Q: The target is a bacterial cupin domain-containing protein: MMVRVEFDAGAVGAVHAHPHTQVTYVESGEFDVIIDGVETRLGPGDSFFVAPNLDHGAVCRKAGVLIDVFSPVREDFLDQDAEELY

The starting antibody Fv, numbered sequentially along its heavy (HC) and light (LC) chains, is: VH: QVQLPESGPRLVKPSETLSLTCSVSGESISSRKRLWTWIRQHPGKGLEWIGNIDYSGSTDYSPSLKTRLTISIDTSKNQFYLRLNSATAADTAVYYCARALGKDPDDWYSGSPQTVWGQGTTVTVSS VL: DIVMTQSPLSLPVTPGEPASISCRSSQSLLDPLGLNVLDWYLQKPGQSPQLLIYLARYQASGVPDRFSGSGSGTYFTLKISRVEAEDVGVYYCMQSYSEPWTFGQGTKVEIK

A: All structures and binding effects here are computed, and would need confirming by experiment.

Q: What does LC R57->A do?

A: LC R57, in CDR-L2, forms a salt bridge with target E39. The mutant ranks lower and is dropped. Its pose is uncertain, but losing that charge pair is a plausible cause.

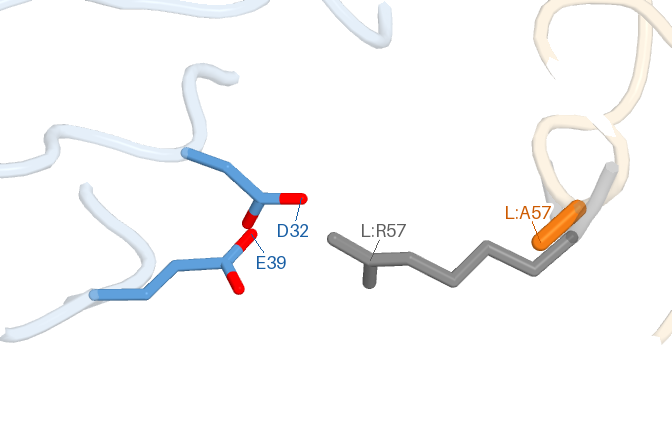
LC R57->A near target D32 and E39, with the old side chain gray, the new one orange and target residues blue. Each close-up shows one of several predicted models, with close polar atoms joined by dashes; a bond that most other predictions lack is treated as absent in the text.

Q: And HC R34->G / HC D107->E?

A: HC R34 in CDR-H1 pairs with target D8, while HC D107 in CDR-H3 grazes target A14. The ranking is essentially unchanged, so the parent sequence stays. No reliable pose emerges, though the salt bridge may be dispensable.

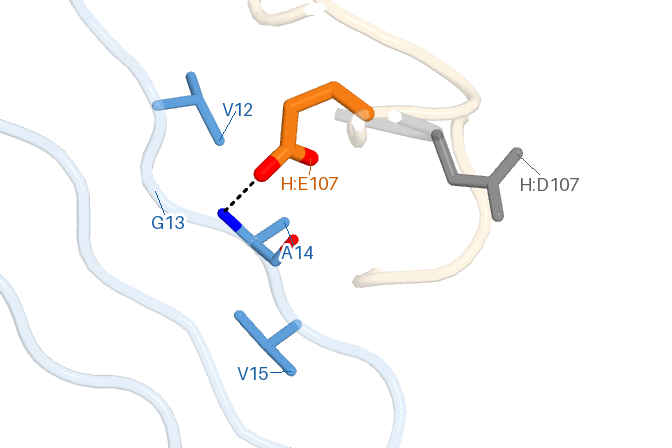
HC D107->E beside target V12 through V15.

Q: What about HC P113->Y?

A: This CDR-H3 proline has no lasting contact with the target. With tyrosine, the design ranks far higher and becomes the parent sequence. HC Y113 lies against target G10 and hydrogen-bonds to its backbone. Glycine leaves the main chain accessible, which probably suits a flat ring with a polar tip.

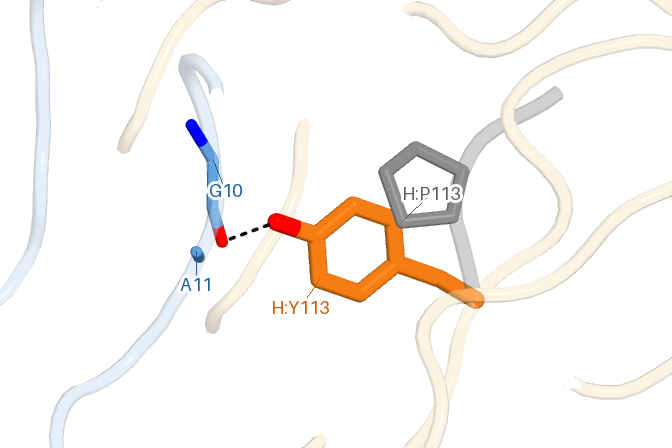
HC P113->Y beside target G10 and A11.

Q: How does HC Y109->F / LC P32->W fare?

A: HC Y109 rests on target V12, and LC P32 in CDR-L1 has no steady partner. This is a better predicted binder, and both mutations carry forward. HC F109 touches target V12 and A14, while LC W32 spreads over target A14, V15, H16 and D55. The broad indole may bury more surface, but the step does not separate the two mutations.

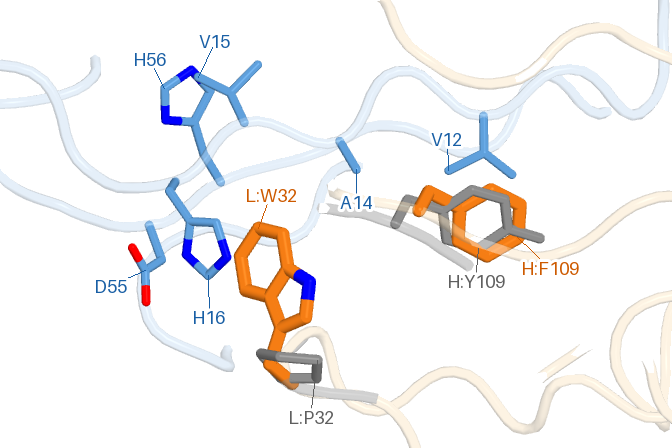
HC Y109->F / LC P32->W around target V12, A14, H16 and D55.

Q: What happens with HC R32->G / LC L55->F?

A: HC R32 brushes target D81 and E84, and LC L55 sits against target V59. The pair ranks far lower and is discarded. With no dependable pose, crowding by the ring or a loosened CDR-H1 are only guesses.

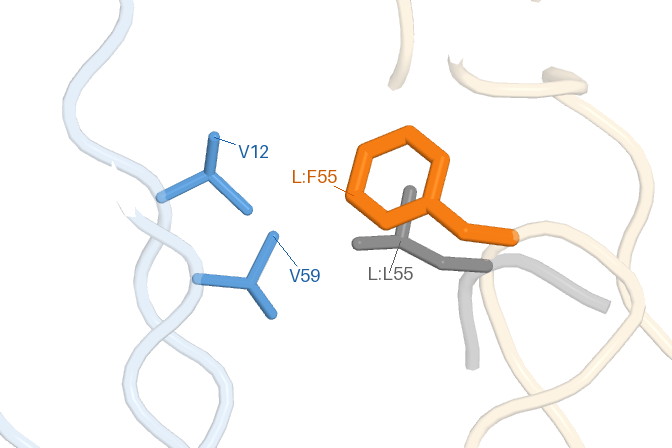
LC L55->F near target V12 and V59.

Q: And HC R34->H / HC L101->P / HC Q114->E / LC L30->V?

A: HC R34 pairs with target D8, and HC L101 covers target G10 and A11. The other two have no regular contact. The variant ranks higher, so all four mutations enter the parent sequence. Of the new residues, only HC E114 steadily touches the target, at A9. The pose shifts, however, and HC S110, S112 and Y113 gain hydrogen bonds to the target backbone at V12, A9 and G10, respectively. That reseating of CDR-H3 may explain the gain, though no single mutation can be credited.

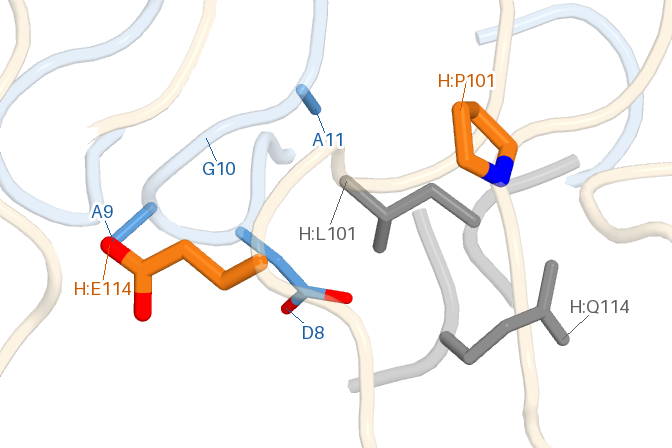
HC L101->P / HC Q114->E along target D8 through A11.

Q: What comes of HC K33->M / HC G111->F / LC L35->M / LC Y54->V?

A: HC K33 grazes target Y86, and HC G111 skims target G10 through V12. LC L35 contacts target V12, I34 and V59, while the framework residue LC Y54 hydrogen-bonds to target G10's backbone. The result is a far poorer predicted binder and is set aside. Its placement is unresolved, but losing the tyrosine's bond or adding bulk at the glycine could be costly.

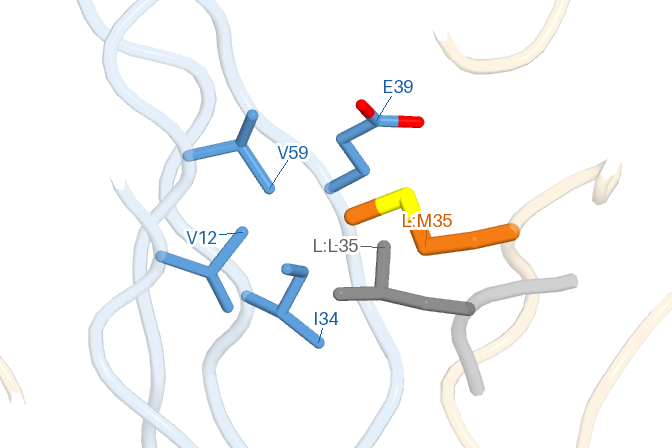
LC L35->M among target V12, I34, E39 and V59.

Q: How about HC D107->E / LC L33->F?

A: HC D107 lightly touches target A14 through H16, and LC L33 nestles against target A14, I34, H56 and G57. This step ranks lower than the parent sequence, which stays. HC E107 finds no steady partner. LC F33 keeps the leucine's contacts, but LC W32, L35 and R57 lose theirs with target D55, I34 and D32, respectively. The larger ring may displace its neighbors.

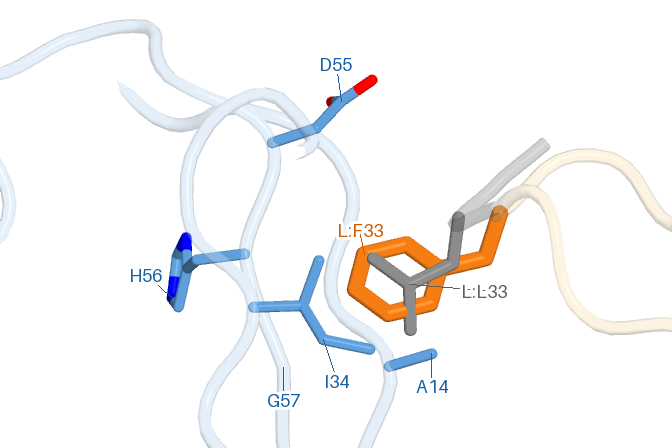
LC L33->F beside target A14, I34, H56 and G57.

Q: What does HC K33->Y / HC S110->F / HC S112->H / LC L55->M do?

A: The serines bond to the target backbone at V12 and A9, HC K33 brushes target Y86, and LC L55 meets target V59. The combination is predicted to destabilize the complex greatly and is dropped. HC Y33 reaches target E84, HC F110 meets target F7 and A11, and HC H112 touches target D8, while LC M55 disengages. The new packing apparently cannot replace the serines' hydrogen bonds and the leucine's contact.

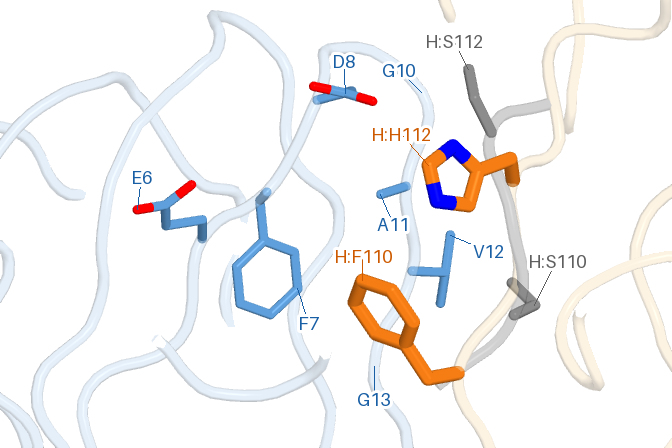
HC S110->F / HC S112->H near target F7, D8, A11 and V12.

Q: And LC Y58->W alone?

A: LC Y58, in CDR-L2, hydrogen-bonds to target D32 and lies against D32, V59 and R61. Tryptophan ranks far lower and is not kept. The pose shifts, and of those partners only target V59 remains. The site probably needs tyrosine's hydroxyl and shape more than extra aromatic surface.

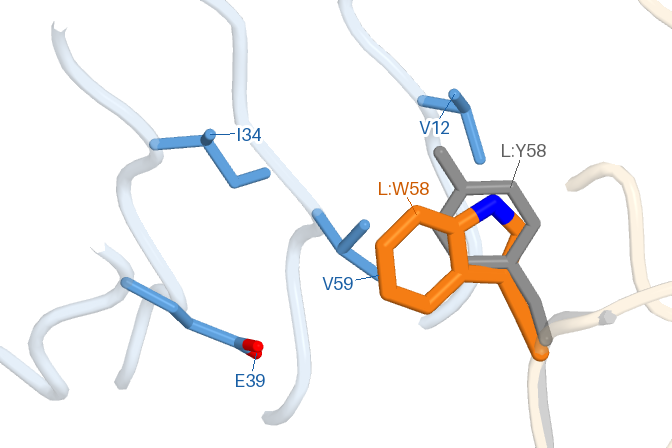
LC Y58->W near target I34, E39 and V59, with the old binder laid onto the new pose.

Q: What about HC K33->Y / HC D107->H / HC S112->N / LC W32->N?

A: The first two make only glancing contacts, HC S112 bonds to target A9, and LC W32 covers target A14 through H16 and D55. A poorer predicted binder results, leaving the parent sequence in place. HC N112 keeps the backbone bond, HC Y33 and H107 offer little, and LC N32 merely grazes target H16. Losing the indole's coverage is a likely contributor.

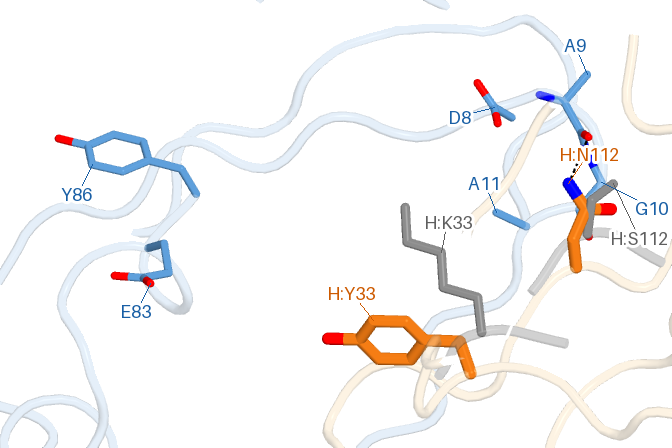
HC K33->Y / HC S112->N with target A9, G10, A11 and Y86.

Q: How does HC G111->D / HC S112->T compare?

A: The glycine skims target G10 through V12, next to the serine's bond with target A9. This pair ranks far lower and is discarded. HC D111 lands close to target D8, and HC T112 loses the hydrogen bond. Both charge repulsion and the missing bond may matter.

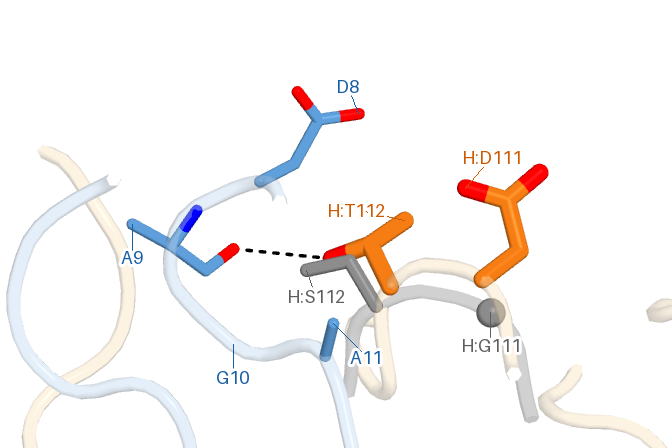
HC G111->D / HC S112->T along target D8 through A11.

Q: And LC Y54->H / LC Y58->I?

A: These tyrosines hydrogen-bond to target G10 and D32, respectively. Replacing them is predicted to destabilize the complex severely, so both stay. The new contacts cannot be assigned, but the shorter side chains plausibly fail to reach the same partners.

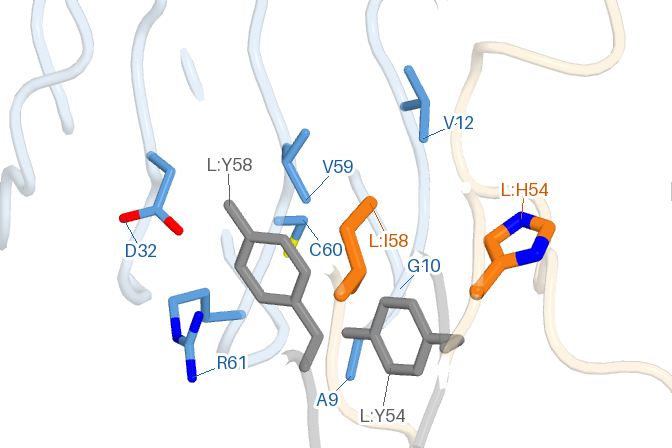
LC Y54->H / LC Y58->I near target G10, D32, V59 and R61.

Q: What happens with LC Y54->Q / LC L55->I?

A: LC Y54 rests on target G10 as well as bonding to it, and LC L55 contacts target V59. The variant ranks far lower and is dropped. Its pose is too uncertain to show why, though the lost ring or isoleucine's different branching could spoil the fit.

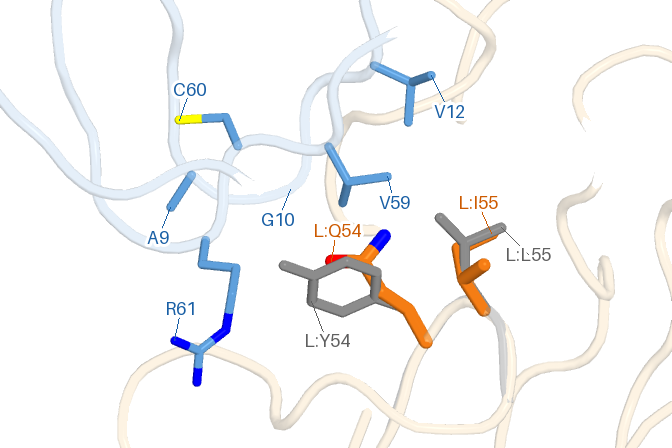
LC Y54->Q / LC L55->I laid onto the earlier design's pose, near target G10, V12 and V59.

Q: How about HC E114->I / LC Y58->K?

A: HC E114 touches target A9, and LC Y58 spans target D32, V59 and R61. This is a much poorer predicted binder and is not carried forward. There is no trustworthy pose, but the outcome fits a need for tyrosine at LC 58.

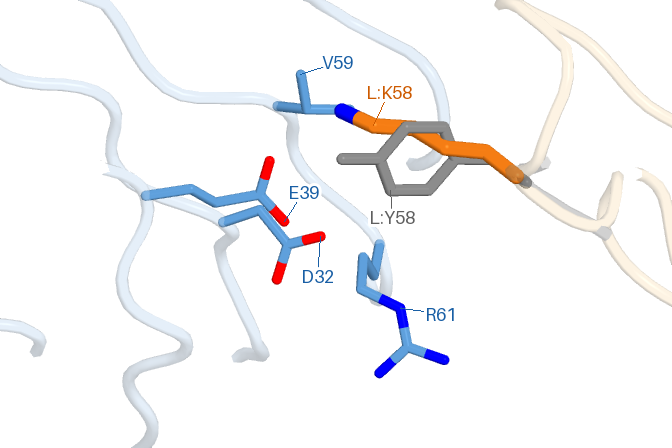
LC Y58->K laid onto the earlier design's pose, near target D32, E39, V59 and R61.

Q: And LC L55->M by itself?

A: The leucine sits on target V59. Methionine ranks lower, so the parent sequence stands. LC M55 contacts target V12 instead, while LC L35 loses its contact there. Leucine's shape seems to matter beyond its hydrophobicity.

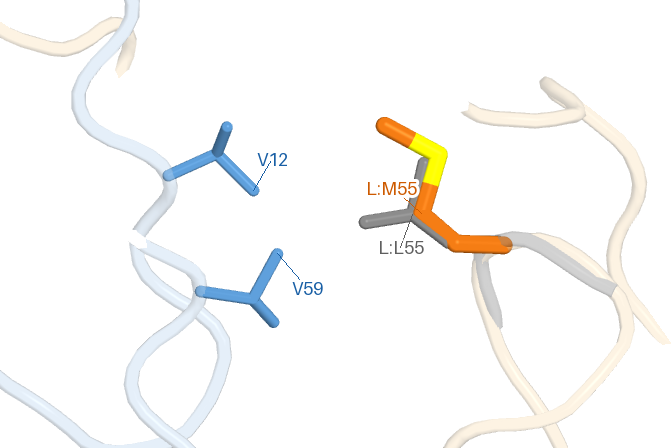
LC L55->M beside target V12 and V59.

Q: Which design ranks highest overall?

A: It carries HC R34->H / HC L101->P / HC Y109->F / HC P113->Y / HC Q114->E / LC L30->V / LC P32->W. It is a far better predicted binder than the start, with a confidently modelled interface.

Its sequence is: VH: QVQLPESGPRLVKPSETLSLTCSVSGESISSRKHLWTWIRQHPGKGLEWIGNIDYSGSTDYSPSLKTRLTISIDTSKNQFYLRLNSATAADTAVYYCARAPGKDPDDWFSGSYETVWGQGTTVTVSS VL: DIVMTQSPLSLPVTPGEPASISCRSSQSLVDWLGLNVLDWYLQKPGQSPQLLIYLARYQASGVPDRFSGSGSGTYFTLKISRVEAEDVGVYYCMQSYSEPWTFGQGTKVEIK

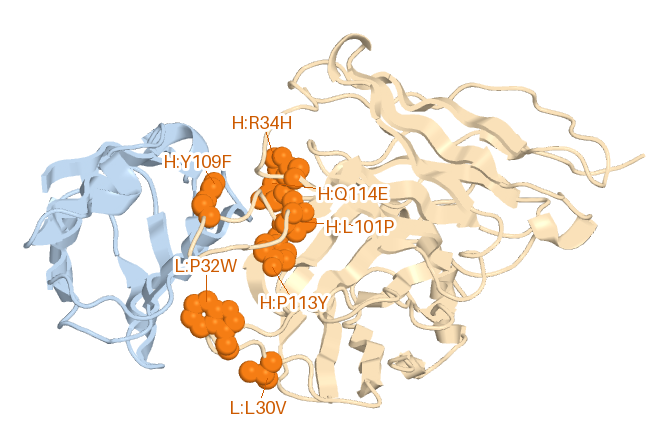
The whole final complex, with the target pale blue, the binder pale orange and side chains that differ from the start as orange spheres.

Q: What does this target want from a binder?

A: The predictions favor a CDR-H3 that hydrogen-bonds along the target backbone from A9 to V12. That means tyrosine at HC 113, the only gain traced to a single mutation, and small residues at HC 110 to 112. In the final model, HC W108 and F109 add aromatic packing against target F77, L85 and Y86.

On the light chain, they favor tryptophan at 32 over target A14 through H16, and leucines at 33, 35 and 55 on the hydrophobic surface around target V12, I34 and V59. LC Y54 and Y58 each combine packing with a hydrogen bond, and LC R57 pairs with acidic target D32 and E39.

They disfavor replacing those tyrosines or that arginine, and reshaping the leucines. Bulk at HC 110 to 112 and an acid at HC 111, near target D8, also look unfavorable, although much of this evidence comes from mutations made together.